The target is a bacterial thiamine-binding protein domain-containing protein.

Target sequence: MSAMAFVSITPLGDGESVSCYVSRAVKVIKESGLEWQLTPMGTIIEGDRLEDVLAVINKASEILEECNRLSISIKIDYRRDRAGGLDKKVKSVLEKL

Starting minibinder sequence: SNRSLSGYSEEELAELRMEAAADFVEEHKEFAAEGALDKETAAYLKEFVEEFAESQENPAFKKQAKKMAKEFKKALKAQGLS

Here is the predicted structure of the unmutated complex.
Amino acid sequence: MSAMAFVSITPLGDGESVSCYVSRAVKVIKESGLEWQLTPMGTIIEGDRLEDVLAVINKASEILEECNRLSISIKIDYRRDRAGGLDKKVKSVLEKL
Amino acid sequence: SNRSLSGYSEEELAELRMEAAADFVEEHKEFAAEGALDKETAAYLKEFVEEFAESQENPAFKKQAKKMAKEFKKALKAQGLS
């Protein structure tokens, strides 16, 4: 299984520097142990399981607890048939024997 | 620690980034319209969208991203945020 997320976190309505809050959230993602890639408008995170990717995003949002409102944009491409797709293909063949 | 993800091609990643960018822009235009953005946040987001547009290698995506950046700037200006 492979879950890939494109994630943007935007603090809304506070008086502090938004770039400071965003950099803290990005640091959580960088330190997560998952595969990641920075892009100009967000971070790509990839893990074997959807739950692992979502847990990292949740942790990143939690460290911004002083922000009363966060916009979190998440686009997920979930490929259950590929990284696990070779695994799933082999399993499907075995099930048909 | 930037590397190719799980067999995605660079074109596939660029497509996913463009889709995410389009959703991002539309969402933040809505936040601007409801008064949820201040000028500092709007300037930060505007710079993000502009940098995204400049980073596109595919000419068609770059053209599309620049169009999104212009529309985003117009929407911020209409709300007094630029």

Every structure and every effect on binding here comes from computational prediction, not from measurement.

## Trial 1: Position 16

We begin in the binder's first helix, changing leucine 16 to phenylalanine. The leucine rests against target Met4. The prediction flags a possible affinity gain, and this becomes our working design. The ring keeps Met4 and also reaches target Ala5, Phe6, Lys75 and Asp77, so it probably helps by covering more of the target's sheet.

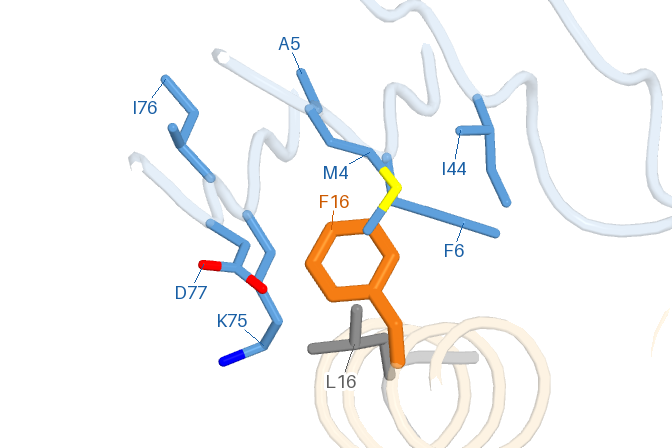
Leucine 16 to phenylalanine, with the old side chain gray, the new one orange, and target residues including Met4, Phe6 and Lys75 blue. The close-ups each come from a single predicted structure, whose polar contacts are dashed; the text goes by what most predictions agree on, which may be fewer bonds.

## Trial 2: Position 52

In the second helix, we take phenylalanine 52 to isoleucine. The ring lies on target Pro40 and Met41. Bearing this substitution, the binder is predicted to bind less strongly, so phenylalanine stays. Isoleucine touches the same residues, which leaves the loss unexplained.

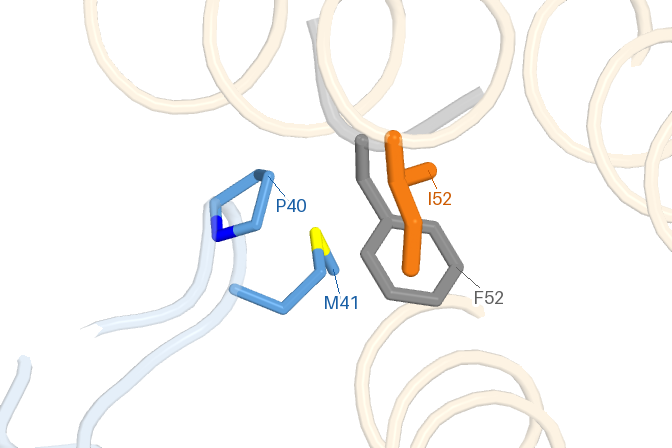
Phenylalanine 52 to isoleucine, beside target Pro40 and Met41.

## Trial 3: Position 24

Back in the first helix, we change phenylalanine 24 to leucine, replacing a ring that meets target Ser8 and Met41. With this change, predicted affinity climbs sharply, and we carry it forward. Leucine holds both partners and adds target Phe6. A smaller, branched hydrophobic side chain may simply fit this space better.

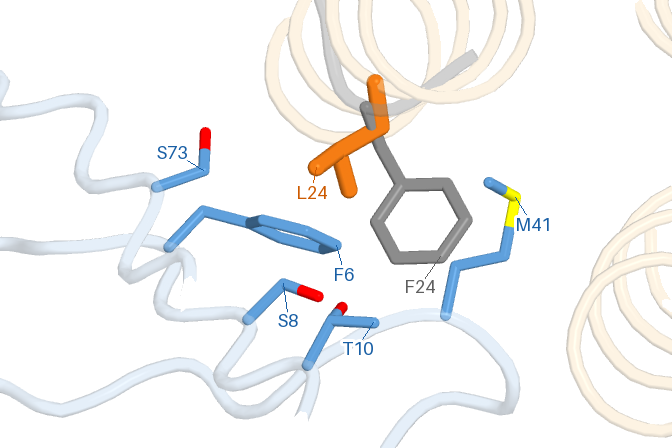
Phenylalanine 24 to leucine, among target Phe6, Ser8 and Met41.

## Trial 4: Position 16

Now consider phenylalanine 16 to glutamate. The ring spans target Met4, Ala5, Phe6, Lys75 and Asp77. The prediction points to a large affinity loss, so we keep phenylalanine. Glutamate still touches Phe6 and makes a salt bridge to Lys75, but it sits near the negative Asp77. Lost packing and charge repulsion probably outweigh the bridge.

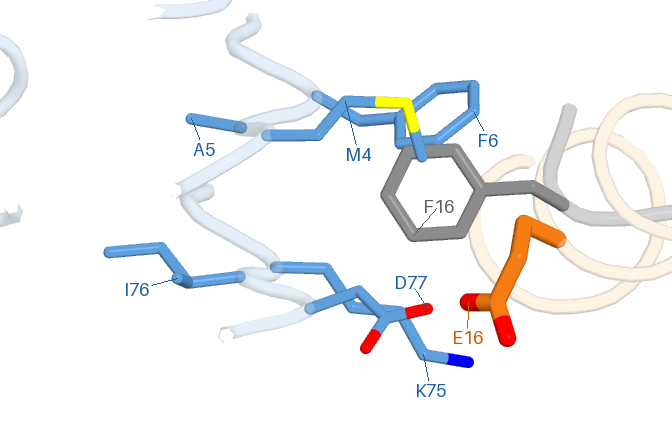
Phenylalanine 16 to glutamate, near target Phe6, Lys75 and Asp77.

## Trial 5: Positions 3 and 48

Here we pair arginine 3 to glycine with phenylalanine 48 to asparagine. The arginine, in the opening loop, grazes target Lys88; the phenylalanine, in the second helix, contacts target Val18 and Pro40. With both substitutions, the binder is expected to bind far more strongly, and both join the working design.

Binder Asn48 stays against Pro40 and hydrogen-bonds to its backbone. Binder Gly3 only brushes target Trp36 and Gln37, but its neighbors Leu5 and Ser6 gain packing with target Trp36 and hydrogen bonds to target Glu35, respectively. The asparagine's bond or a resettled loop could be responsible; we cannot separate them.

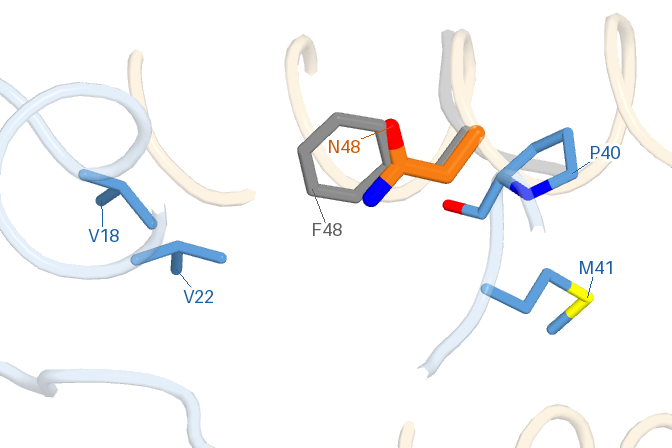
Phenylalanine 48 to asparagine, near target Val18 and Pro40.

## Trial 6: Positions 8 and 31

Next come tyrosine 8 to tryptophan and phenylalanine 31 to tyrosine. The loop tyrosine hydrogen-bonds to target Ser2 and leans on Met4, Glu46 and Arg82; the first-helix phenylalanine meets target Leu12 and Ser71. Predicted affinity is roughly preserved, and we take neither. Binder Trp8 now lies against target Met4, Asp77 and Arg79, while binder Tyr31 adds a hydrogen bond to target Ser71. This looks like an even trade of contacts.

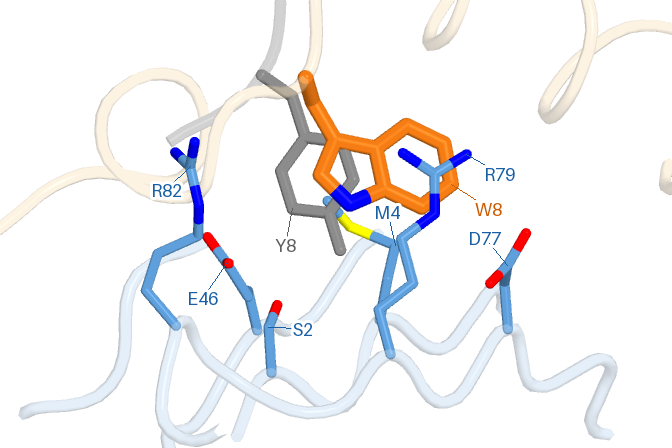
Tyrosine 8 to tryptophan, near target Ser2, Met4, Asp77 and Arg79.

## Trial 7: Position 23

In the first helix, we change aspartate 23 to phenylalanine. The aspartate forms a salt bridge with target Lys75. The prediction suggests little effect on affinity, and aspartate stays. The ring merely skims target Ser73, but binder Glu19 picks up a bridge to Lys75, which may compensate.

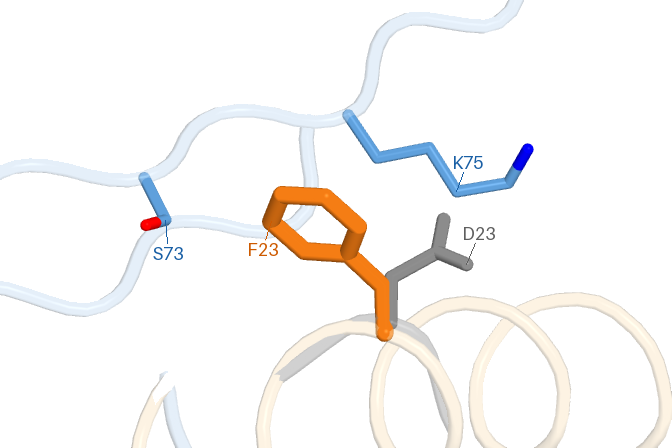
Aspartate 23 to phenylalanine, beside target Ser73 and Lys75.

## Trial 8: Positions 1 and 31

We combine serine 1 to valine with phenylalanine 31 to tryptophan. The terminal serine lightly touches target Lys30, Leu34 and Trp36, and the ring sits on target Leu12 and Ser71. This binder is predicted to bind about as strongly, so neither is kept. Tryptophan adds target Thr10, valine grazes target Leu38, and binder Asn2 forms a backbone hydrogen bond with that leucine. Extra contacts, apparently, need not bring a benefit.

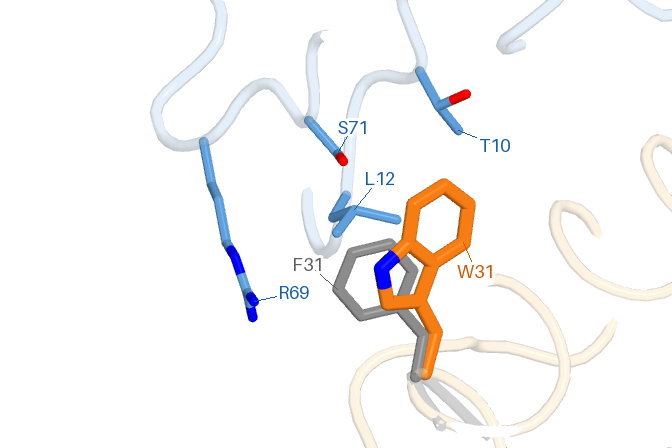
Phenylalanine 31 to tryptophan, near target Thr10, Leu12 and Ser71.

## Trial 9: Position 19

Take glutamate 19 to aspartate, at a first-helix position that hardly reaches target Lys75. Computed affinity holds about steady, and glutamate remains. Aspartate offers the same charge and the same marginal contact, so presumably little is at stake.

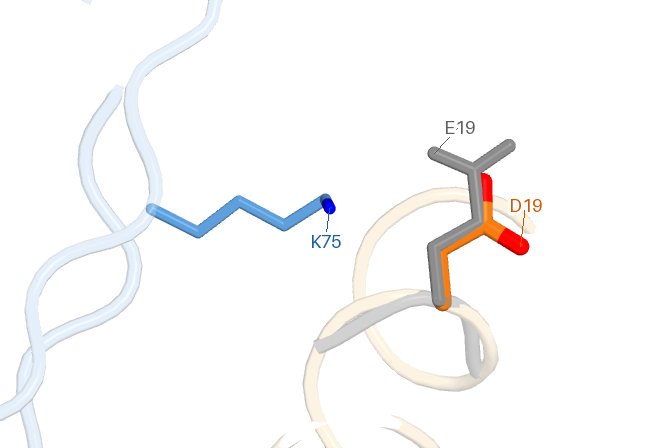
Glutamate 19 to aspartate, near target Lys75.

## Trial 10: Position 49

In the second helix, we change valine 49 to leucine. Valine sits against target Met41. The prediction flags a possible affinity loss, so valine stays. Leucine also meets Met41, while the binder's distant opening loop rearranges, losing hydrogen bonds to target Glu35, Arg82 and Lys88 and gaining other contacts. The local packing offers no clear explanation.

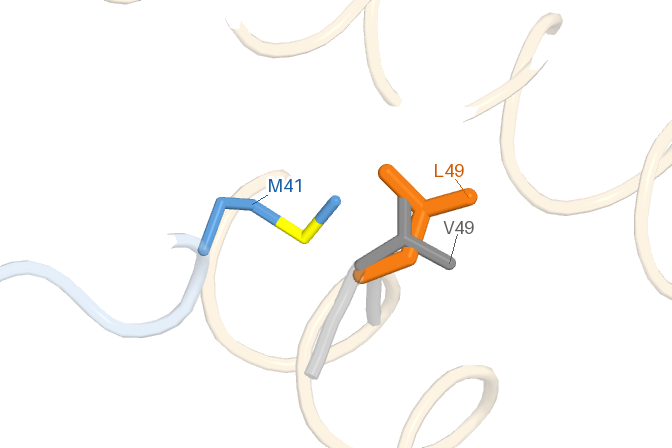
Valine 49 to leucine, beside target Met41.

## Trial 11: Position 41

On the same helix, we try threonine 41 to phenylalanine. Threonine contacts target Val18. Bearing the ring, the binder is expected to bind less strongly, and we retain threonine. Phenylalanine adds target Thr10 and Pro11, but binder Phe16, Leu24 and Glu27 lose target Ile44, Phe6 and Ser71, respectively. The added bulk may nudge the first helix out of place.

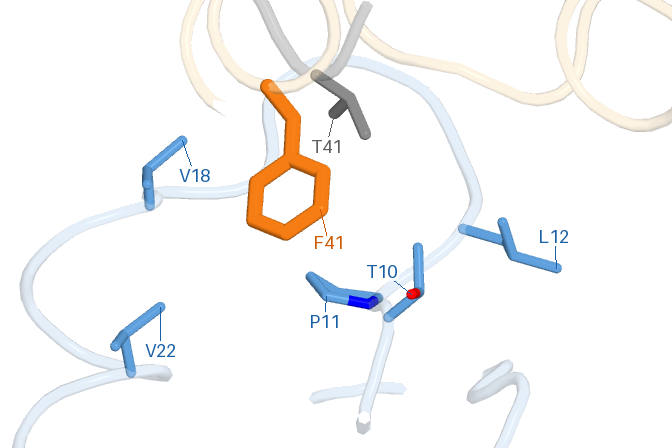
Threonine 41 to phenylalanine, near target Thr10, Pro11 and Val18.

## Trial 12: Position 40

Now we reverse a charge in the second helix: glutamate 40 to arginine. Glutamate skirts target Glu16, Ser17 and Val18. Modelled affinity is essentially preserved, and the working design stands. Arginine only brushes target Gly15, Glu16 and Ser17, probably too loosely for its charge to matter.

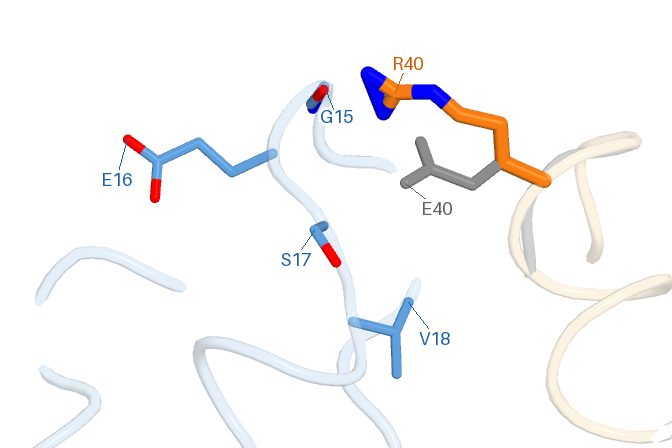
Glutamate 40 to arginine, near target Gly15, Glu16 and Ser17.

## Trial 13: Positions 8 and 24

We make tyrosine 8 to methionine together with leucine 24 to phenylalanine. The tyrosine engages target Ser2, Met4, Glu46 and Arg82; the leucine meets target Phe6, Ser8 and Met41. The prediction indicates an affinity loss, and we keep neither. Methionine rests on target Met4 and Asp77 without the Ser2 hydrogen bond, and phenylalanine gives up Phe6. Trial 3 makes position 24 a likely contributor, though methionine's share is unknown.

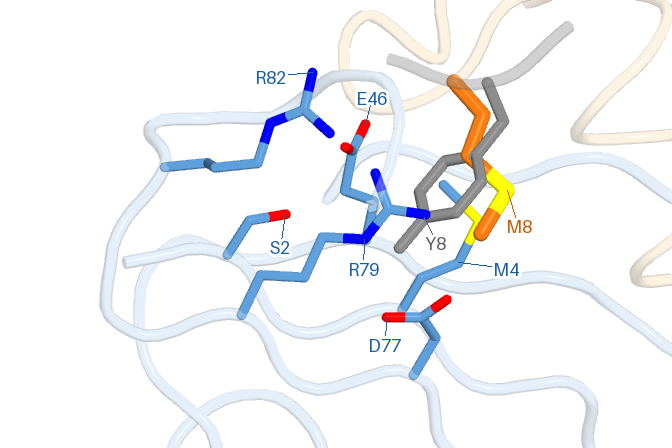
Tyrosine 8 to methionine, near target Ser2, Met4 and Asp77.

## Trial 14: Positions 16 and 52

This trial joins phenylalanine 16 to valine with phenylalanine 52 to tyrosine. The first ring now covers target Met4, Ala5, Phe6, Ile44 and Lys75, and the second covers target Pro40 and Met41. With both substitutions, predicted binding strength is about unchanged, so the phenylalanines stay. Valine retains Met4 and Phe6, and tyrosine keeps both its partners. That hydrophobic contact may suffice, or the tyrosine or a new bridge from binder Glu19 to target Lys75 may offset a loss.

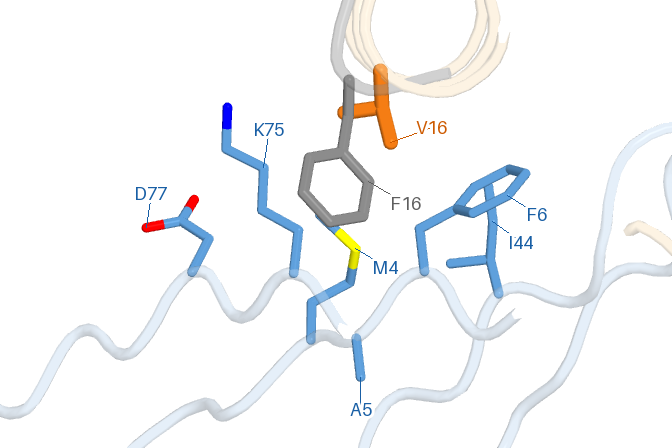
Phenylalanine 16 to valine, near target Met4, Phe6 and Lys75.

## Trial 15: Position 44

Next is tyrosine 44 to glutamine. This second-helix ring lies along a target helix, on Val18, Ser19 and Val22. Predicted affinity stays about level, and tyrosine remains. Glutamine scarcely reaches Val18 and Ser19, and binder Asn48 loses its bond to target Pro40, while binder Leu45 gains target Thr10. The ring seems less important than its contacts suggest.

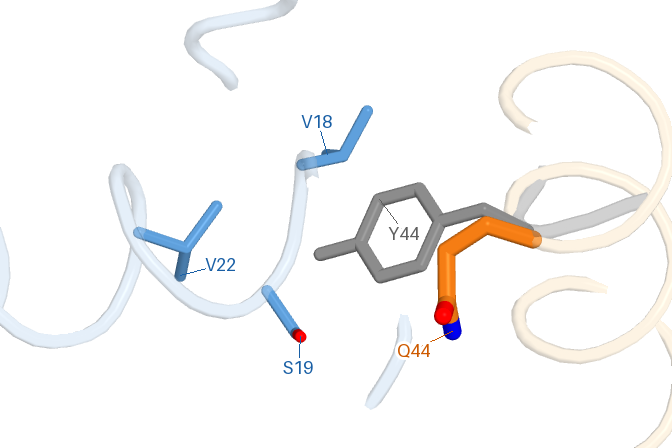
Tyrosine 44 to glutamine, beside target Val18, Ser19 and Val22.

## Trial 16: Position 36

Between the helices, we change alanine 36 to serine. Alanine makes glancing contact with target Leu12 and Arg69. The prediction flags no real change in affinity, so we keep alanine. Serine hydrogen-bonds to Arg69, perhaps only replacing bonds both would otherwise make with water.

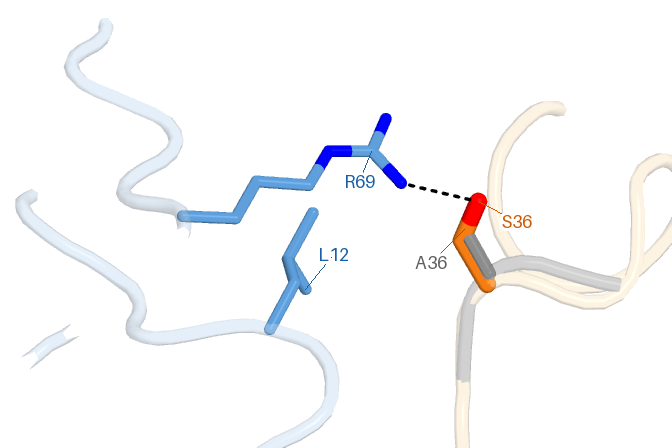
Alanine 36 to serine, near target Leu12 and Arg69.

## Trial 17: Positions 24 and 44

We pair leucine 24 to alanine with tyrosine 44 to phenylalanine. Leucine contacts target Phe6, Ser8 and Met41, and tyrosine contacts target Val18, Ser19 and Val22. Bearing both, the binder is predicted to bind less strongly, and neither goes forward. Phenylalanine keeps the tyrosine's partners, whereas alanine only grazes target Met41 and Ser73. An underfilled position 24 is the likelier cause, though the pair cannot prove it.

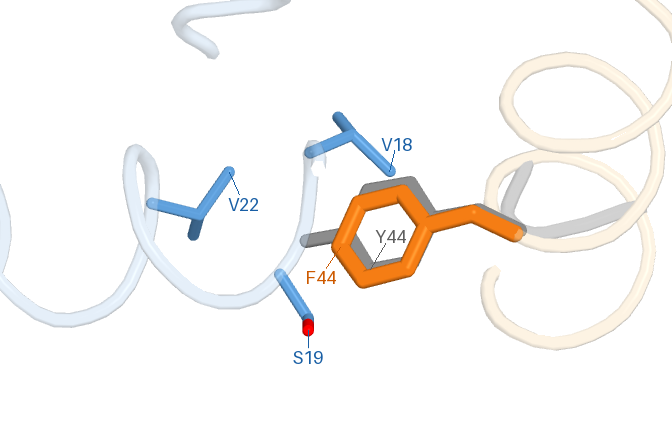
Tyrosine 44 to phenylalanine, beside target Val18, Ser19 and Val22.

## Trial 18: Positions 20 and 49

Consider alanine 20 to glutamate with valine 49 to tryptophan. The first-helix alanine touches target Phe6, and the valine touches target Met41. Where both are made, computed affinity is about preserved, and we adopt neither. Glutamate keeps Phe6, reaches target Lys75 and hydrogen-bonds to target Ser73; tryptophan stays on Met41. Binder Ala21 and Leu24 lose Met41 and Phe6, respectively, so gains and losses may cancel.

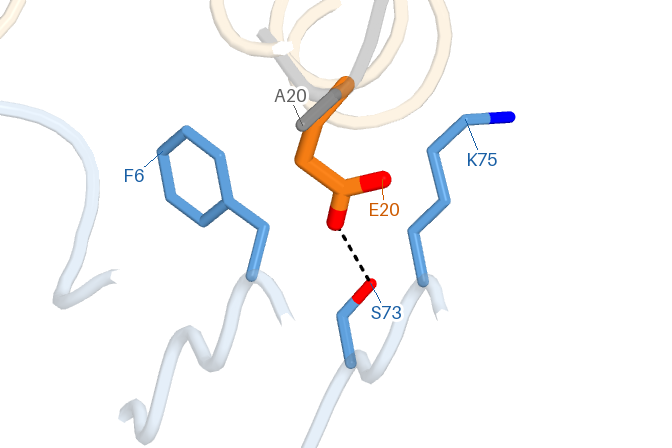
Alanine 20 to glutamate, near target Phe6, Ser73 and Lys75.

## What this target wants

The best design overall carries arginine 3 to glycine, leucine 16 to phenylalanine, phenylalanine 24 to leucine and phenylalanine 48 to asparagine. It is predicted to bind far better than the start, with a confidently modelled interface.

Final sequence: SNGSLSGYSEEELAEFRMEAAADLVEEHKEFAAEGALDKETAAYLKENVEEFAESQENPAFKKQAKKMAKEFKKALKAQGLS

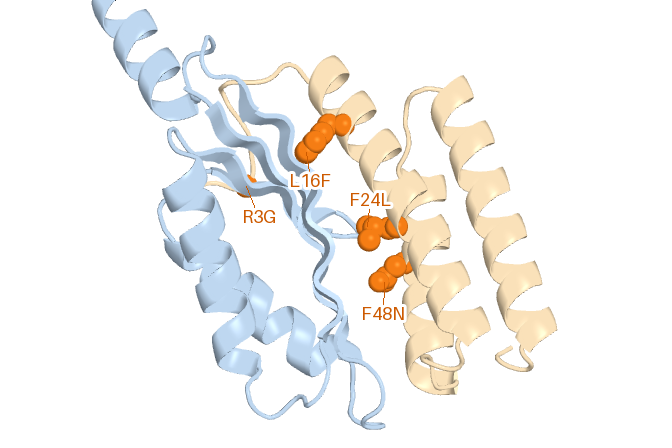
The final complex, with the target pale blue, the binder pale orange, and side chains that differ from the start as orange spheres.

The predictions favor well-fitted hydrophobic packing over target Met4, Phe6 and Met41. On the binder, that means phenylalanine at 16, leucine at 24, valine rather than leucine at 49, and an aromatic ring rather than isoleucine at 52. They also favor binder Gly3 and Asn48 as a pair, with the asparagine bonding to the backbone of target Pro40.

Binder positions 19, 23, 31, 36, 40 and 44 tolerate the substitutions we saw, and an extra hydrogen bond at the margins brings little. What the predictions advise against is glutamate at binder position 16, close to target Asp77, a bulky ring at 24 or 41, and probably a side chain as small as alanine at 24.